# Mutating a nanobody against a bacterial methyltransferase

The target is a bacterial nucleotide binding methyltransferase.

Target sequence: MHHFLKANGTFIFSIEHPVFTAEGSQDFIYDEDGNIISFPVDHYFDSGKRTVHFLGQDMTKYHRTITQYFESLRQNGFRVDQLKEPTPGEEMQDIPGMRDEFRRPMMLIFSATNIK

Starting nanobody, numbered sequentially along the chain: QVQLQESGGGLVQAGGSLRLSCAASGNISTTAPYGWYRQAPGKEREFVASITYFDRTNYADSVKGRFTISRDNAKNTVYLQMNSLKPEDTAVYYCAVEQLVLGGPITPKIYWGQGTQVTVSS

The two are predicted to dock like this:
């Protein structure tokens, strides 16, 4: 989901991180004891539709590479000024599950300026 | 291991409201999808509602507009607000979460709560 904030020809928006969307399940892999093994990344350069299955329900999402997002901005007259991969602040790290956010990126934030 | 405990069920008159809670324990991702299912006597368990990390929700047609699923990650708890209850909503309500588990192959495993009874009188 994109978010827009304009200030002096600059806007900031976020996407789901391509590392997060690439494989499609968008979930960690757990061992039998309930410990996180890893977060899968696969099919990264196969951009396009993903079907996210959970609890018998399907949701359609799309995967694009970082290059595809960057070049789309450039081709539409924007200069990319900054990228951010946010992590939880210290005050949030005691919330259950929040420390696991350091094991993979979930969001990617662009700061871009409209240039002619 | 993941454990889920439902609460908040009970007897309510038609048109009334109830709020179900599902307290979760164990190692669960903040992005884990949760769901509510229900099973009436003599019927198969049916989907009611689901929620993902971005607060994206999905509802069965029979409950749309009347039920609202929400989550509080700080309390590791998922809620189902049930309004405008009908006798047809009478069922045991189950909370569920799904994880991918490596046991040989990687397979989905669904953890269920014990259930909470909701009875709607006419």
């Amino acid at each position: 989901m994109h978010h827009f904030l304009k200030a002096n020809g600059t806007f900031i928006f976020s996407i789901e991180h391509p590392v997060f969307t690439a494989e499609g399940s968008q979930d960690f892999i757990y061992d039998e004891d309930g410990n996180i093994i890893s977060f899968p990344v696969d099919h990264y350069f196969d951009s396009g539709k993903r079907t996210v299955h959970f609890l018998g329900q399907d949701m359609t999402k799309y995967h694009r590479t970082i290059t595809q997002y960057f070049e789309s901005l450039r081709q539409n007259g924007f200069r990319v000024d900054q990228l951010k991969e946010p992590t939880p602040g210290e005050e949030m790290q005691d919330i259950p599950g929040m420390r696991d956010e350091f094991r993979r990126p979930m969001m990617l934030i662009f700061s871009a300026t409209n240039i002619k | 291991q993941v454990q889920l405990q439902e609460s908040g069920g009970g007897l309510v008159q038609a048109g009334g409201s109830l709020r179900l809670s599902c307290a979760a324990s164990g190692n669960i991702s903040t992005t884990a999808p949760y769901g509510w299912y229900r099973q009436a006597p003599g019927k198969e368990r049916e989907f009611v509602a689901s929620i993902t990390y971005f607060d994206r929700t999905n509802y069965a047609d029979s409950v749309k507009g009347r039920f609202t699923i929400s989550r509080d990650n700080a309390k590791n708890t998922v809620y189902l607000q049930m309004n405008s209850l009908k006798p047809e909503d009478t069922a045991v309500y189950y909370c569920a979460v799904e994880q991918l588990v490596l046991g040989g192959p990687i397979t989905p495993k669904i953890y269920w709560g014990q259930g909470t009874q909701v009875t709607v009188s006419s």

All structures and binding effects here are computer predictions, not measurements.

## Round 1

Problem: Binder Y53, in CDR2, rests against target M106. What does the mutation Y53R do?

Solution: It comes out far behind the starting template in the prediction. No reliable pose emerges, but a charged arginine is probably a poor substitute for an aromatic ring beside a nonpolar methionine.

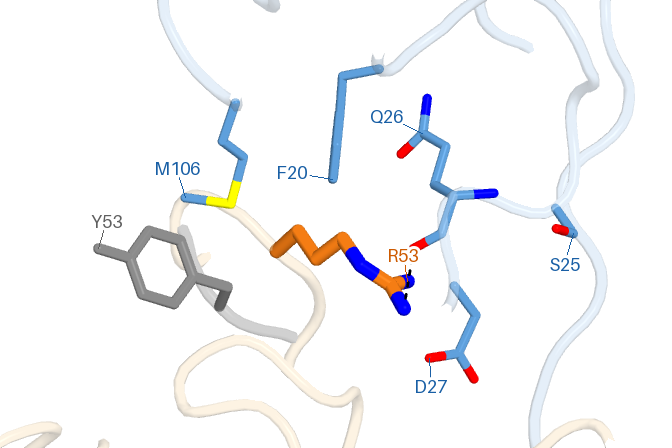
Y53R with target F20, Q26 and M106, showing the old side chain in gray, the new one in orange and target residues in blue. Here and below, any dashes link polar atoms that lie close in one sampled model; the text goes by what most predictions agree on, which may be fewer bonds.

## Round 2

Problem: In CDR1, T30 touches target G97 and M98 and hydrogen-bonds to E101. How does T30P fare?

Solution: By the score it is far inferior, and the binder cannot be placed with confidence. Proline lacks both the hydroxyl and the backbone NH, and its ring may also distort the loop.

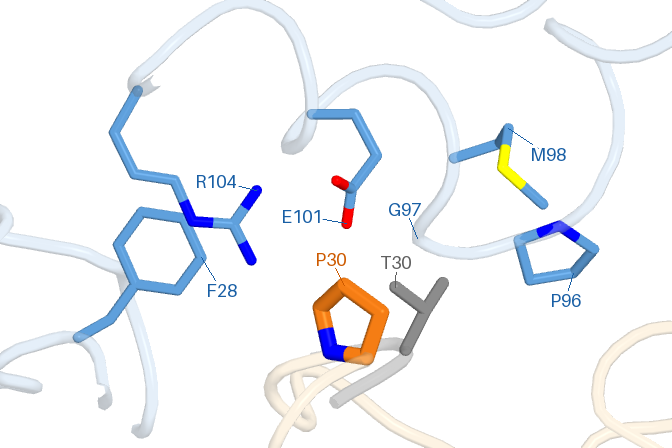
T30P beside target G97, M98 and E101.

## Round 3

Problem: Q99 in CDR3 lies against target Y30. What follows from Q99K?

Solution: The mutant comes out behind. Lysine still meets Y30, and contacts appear with target Q26 and D27, but binder Q1 and S29 lose hydrogen bonds. The cost may lie in these shifts elsewhere.

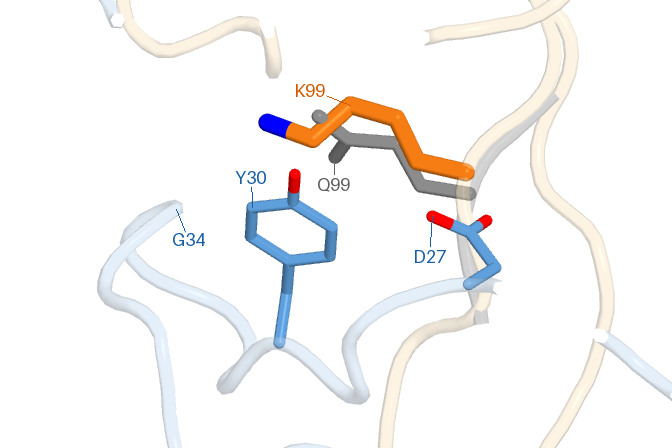
Q99K with target D27, Y30 and G34.

## Round 4

Problem: Y34 in CDR1 grazes target L55, while Y53 in CDR2 contacts target M106. What happens with Y34T and Y53W together?

Solution: The pair falls far behind in the prediction, with no dependable pose. Threonine may leave CDR1 poorly supported, or tryptophan may be too bulky; the effects cannot be separated.

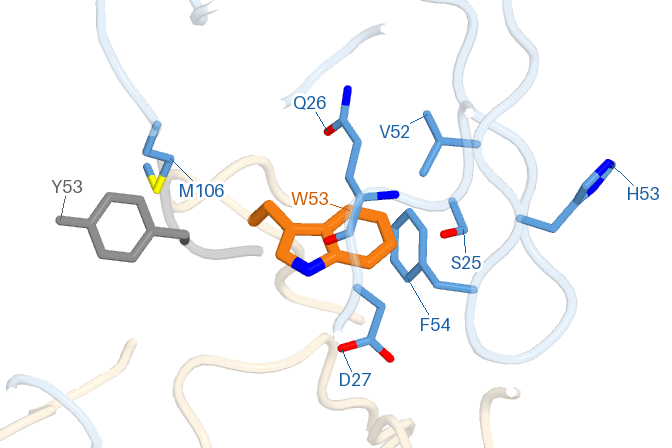
Y53W laid onto the template's pose, near target Q26, F54 and M106.

## Round 5

Problem: G103 in CDR3 only just reaches target E32. How does G103D compare?

Solution: It is inferior by the score. Aspartate now lies against E32, and several distant contacts rearrange. Repulsion between the two carboxylates is a likely contributor.

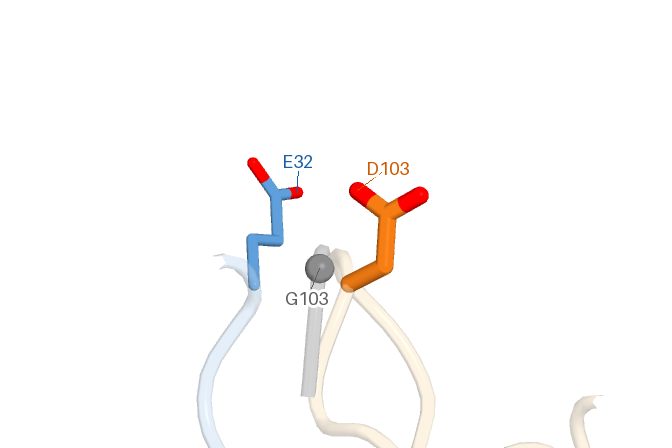
G103D next to target E32.

## Round 6

Problem: T31 in CDR1 hydrogen-bonds to target R104 and touches M106. What is the effect of T31H?

Solution: The prediction puts it far behind and leaves its pose uncertain. An imidazole ring probably cannot fit where the small threonine makes its hydrogen bond.

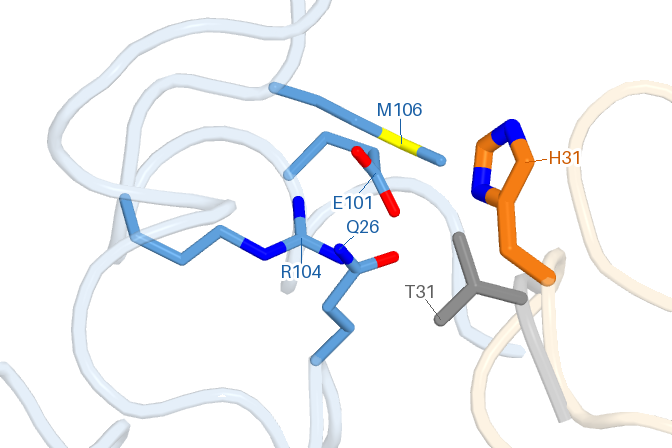
T31H among target E101, R104 and M106.

## Round 7

Problem: L102 in CDR3 pairs its backbone with that of target Y30 and leans on I37. Where does L102R land?

Solution: It comes out ahead and becomes the template. Arginine keeps both contacts, its long aliphatic stem presumably standing in for leucine. Meanwhile binder Y53 gains hydrogen bonds to target E16, Q26 and K61. The benefit may be indirect, or may reflect added positive charge near the target's acidic D31, E32 and D33.

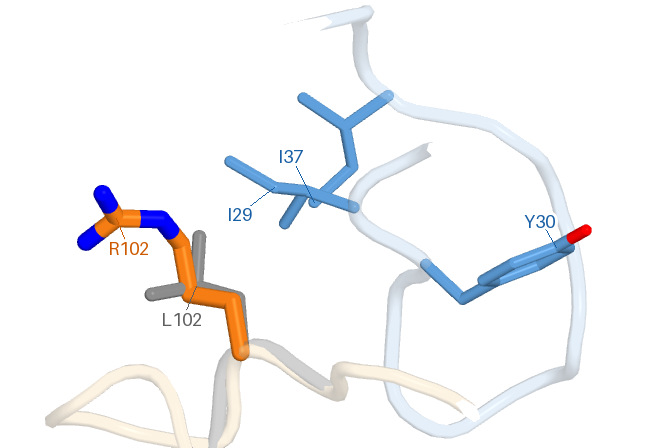
L102R with target I29, Y30 and I37.

## Round 8

Problem: Within CDR3, Q99 contacts target Y30 and G103 skims target E32. What do Q99Y and G103Y do together?

Solution: The result is inferior to the new template by the score. The tyrosines meet Y30 and E32 respectively, but binder S29 loses its contact with target F28 and its backbone bond to Y30, and framework N76 leaves target P96. New hydrogen bonds from CDR1 apparently do not compensate, and neither mutation can be blamed alone.

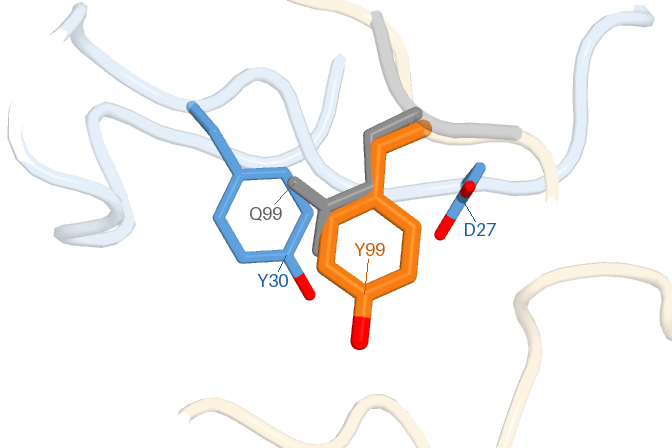
Q99Y beside target D27 and Y30.

## Round 9

Problem: T30 in CDR1 engages target G97, M98 and E101, and I106 in CDR3 touches target I29. How does T30K with I106P fare?

Solution: It comes out far behind, without a trustworthy pose. Lysine might seem to suit E101, yet it removes the short-range hydroxyl bond, while proline could bend CDR3. Either may be responsible.

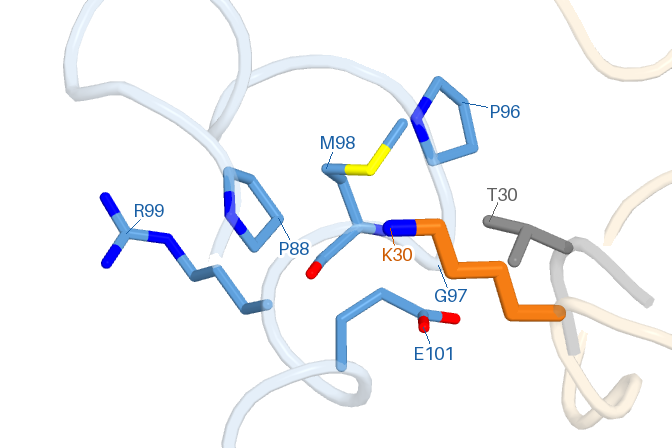
T30K laid onto the template's pose, near target G97, M98 and E101.

## Round 10

Problem: In the template's CDR1, T30 bonds to target E101 and touches G97 and M98, while T31 contacts target M106. What comes of T30Q plus T31L?

Solution: This design is far inferior by the score. Both new side chains keep the packing, but position 30 no longer bonds to E101, and binder Y53 parts from target E16. Together with the earlier rounds, this suggests that the site prefers compact hydroxyl side chains.

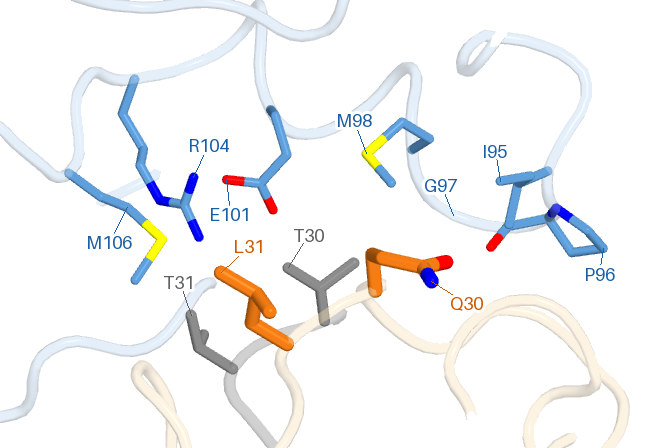
T30Q and T31L with target G97, M98, E101 and M106.

## Round 11

Problem: G103 in CDR3 makes only glancing contact with target E32. What does G103R change?

Solution: It comes out about level, so the template stays. Arginine lies against E32 and forms a salt bridge with it. That attraction may be offset by the cost of shedding water and ordering a flexible side chain.

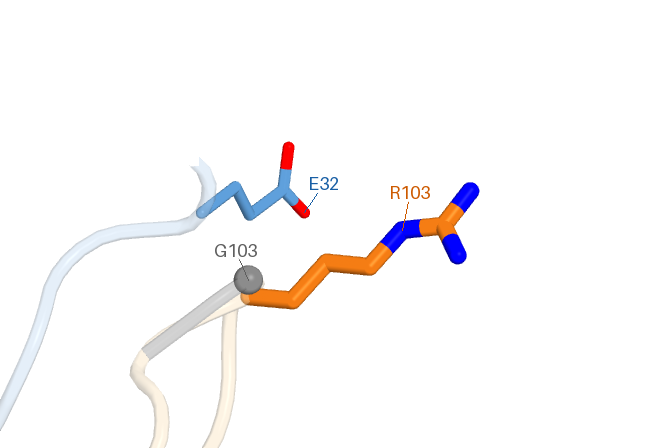
G103R next to target E32.

## Round 12

Problem: In CDR3, L100 pairs backbone to backbone with target Y30, and G103 sits at the edge of target E32. How do L100Q and G103R perform together?

Solution: They come out behind in the prediction. Q100 keeps the pairing and adds contacts with target D27, and R103 bridges to E32, but binder F54 loses target M106 and M107, and binder Y53 loses its packing against E16. Since G103R alone is neutral, L100Q is the likely cause, perhaps by shifting how CDR2 sits.

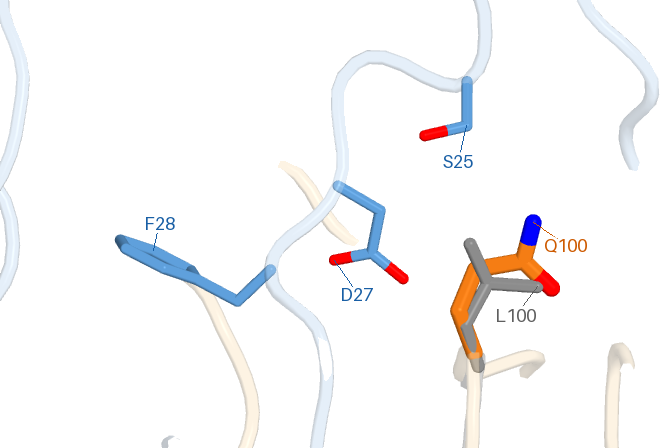
L100Q with target S25, D27 and F28.

## Round 13

Problem: V101 in CDR3 rests on target E32. What is the outcome of V101T?

Solution: The score rates it far inferior. Threonine has nearly the same shape and still touches E32, so the contacts do not explain the drop.

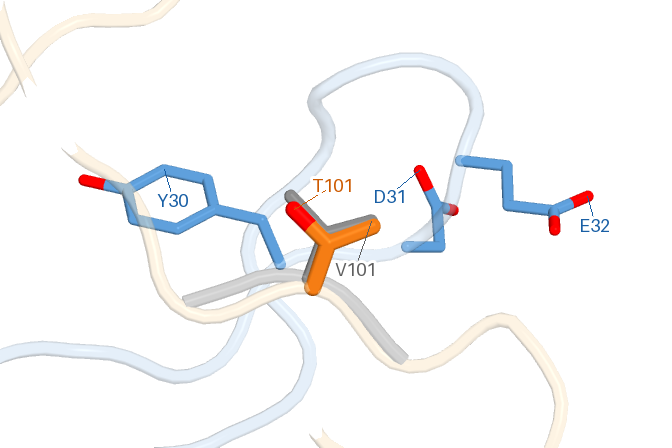
V101T alongside target Y30, D31 and E32.

## Round 14

Problem: L100 in CDR3 holds target Y30 through a backbone hydrogen bond. What happens with L100F?

Solution: It falls far behind, and the prediction settles on no clear pose. Although the bond needs no particular side chain, a rigid ring may crowd the target loop and prevent the backbones from pairing.

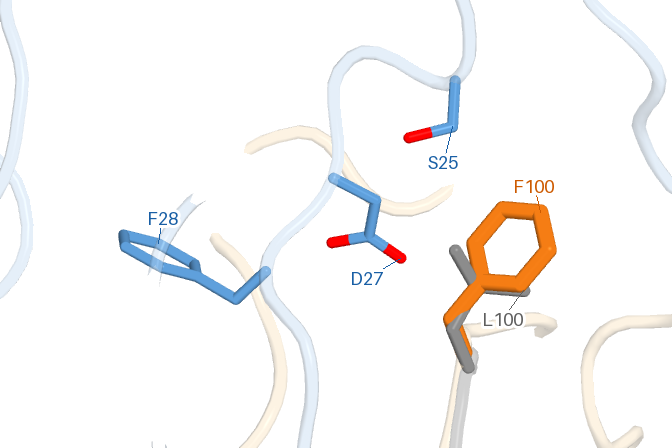
L100F near target S25, D27 and F28.

## Round 15

Problem: Given that V101 in CDR3 contacts target E32, how does V101L compare?

Solution: Leucine is far inferior by the score. It touches target Y30 instead of E32, and binder Y53 loses hydrogen bonds to target E16 and Q26. With V101T, this suggests that the position needs both valine's compact shape and its nonpolar surface.

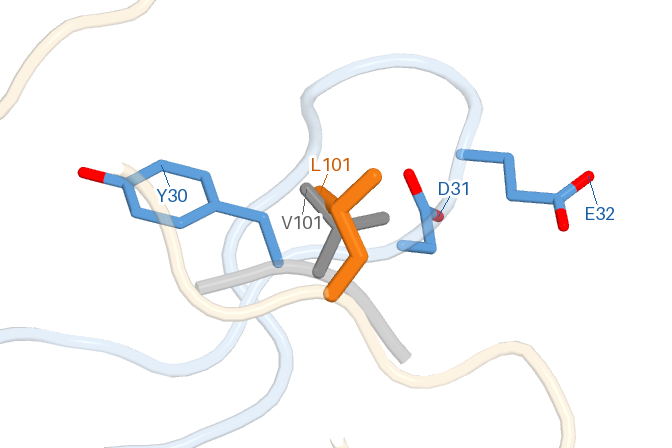
V101L with target Y30, D31 and E32.

## Round 16

Problem: T52 in CDR2 touches target F54, and G103 in CDR3 brushes target E32. What results from T52F with G103R?

Solution: The pair comes out ahead, and both mutations enter the template. F52 spreads across target V52, F54, Q57, D58 and M59, and R103 meets E32, although binder E98 loses its bond to the backbone of target L55. Because G103R alone is neutral, the gain probably comes from phenylalanine covering a largely nonpolar patch.

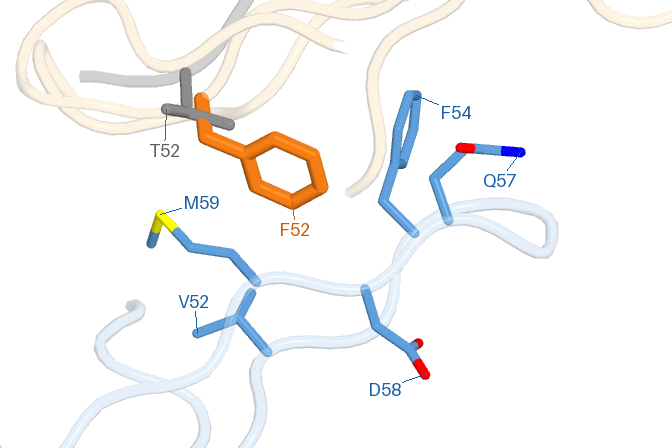
T52F with target V52, F54, Q57, D58 and M59.

## Round 17

Problem: E98 in CDR3 now lies against target F54, which Y34 in CDR1 scarcely reaches. What do Y34N and E98Y do together?

Solution: They are far inferior by the score and yield no convincing pose. Both variants that replace Y34 fare badly, hinting at a structural role, but each carries a second mutation that could be the cause.

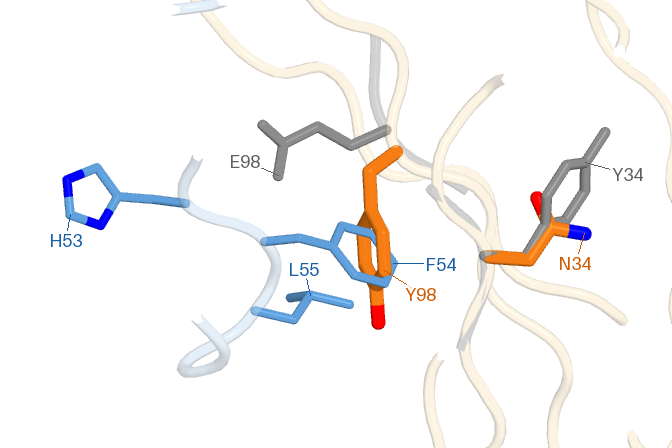
E98Y and Y34N laid onto the template's pose, near target H53, F54 and L55.

## Round 18

Problem: S29 in CDR1 touches target F28 and makes a backbone hydrogen bond to Y30. How does S29I fare?

Solution: It is superior by the score and is kept. Isoleucine gives up the Y30 bond but contacts both target F28 and D100. Binder T30 and T31 gain backbone bonds to target E101, while Y53 loses its contacts with target E16 and a bond to Q26. The larger nonpolar side chain may seat CDR1 well enough to outweigh those losses.

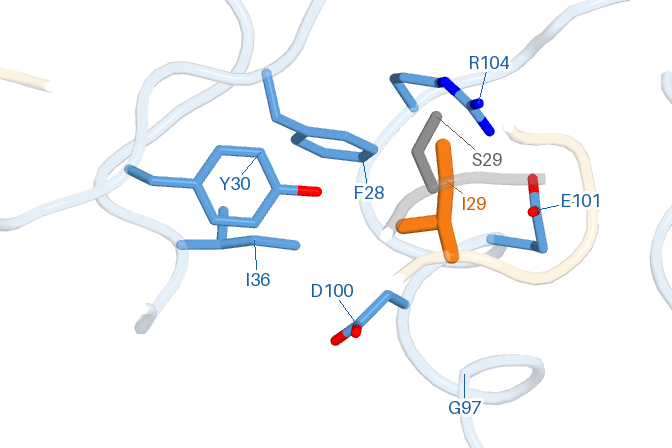
S29I among target F28, Y30, D100 and E101.

## What the predictions favor

The best design carries S29I, T52F, L102R and G103R. It comes out far ahead of the start, with a confidently predicted interface.

Final sequence: QVQLQESGGGLVQAGGSLRLSCAASGNIITTAPYGWYRQAPGKEREFVASIFYFDRTNYADSVKGRFTISRDNAKNTVYLQMNSLKPEDTAVYYCAVEQLVRRGPITPKIYWGQGTQVTVSS

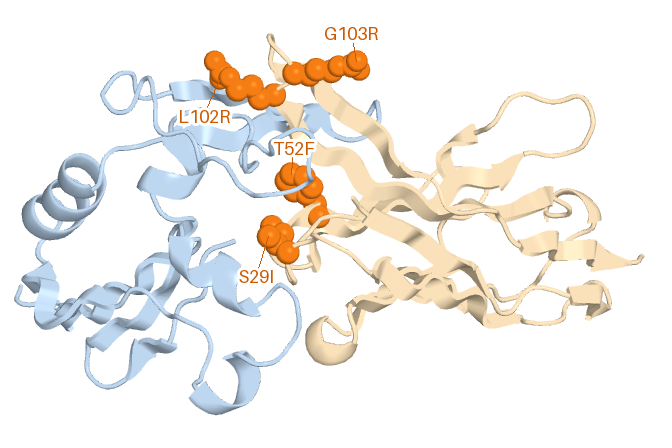
The final complex, with the target in pale blue, the binder in pale orange and the mutated side chains as orange spheres.

In CDR1, the predictions favor a branched nonpolar residue at 29 against target F28, followed by threonines at 30 and 31 that hydrogen-bond to target E101 and, from 31, to R104. In CDR2 they favor aromatic rings: F52 covers target V52, F54 and M59, while binder Y53 and F54 lie against target F20 and M106.

In CDR3, positions 100 and 102 pair with the backbone of target Y30. The preferred side chains are leucine at 100, valine at 101 and arginine at 102, with glutamine retained at 99. Arginine at 103 is tolerated beside target E32 but brings no predicted gain alone.

The predictions disfavor an acid at 103, arginine at 53, proline or larger side chains in the threonine pair, and even modest substitutions at 100 and 101. Overall, they reward added nonpolar coverage that leaves the threonine hydrogen bonds and the CDR3 backbone pairing intact.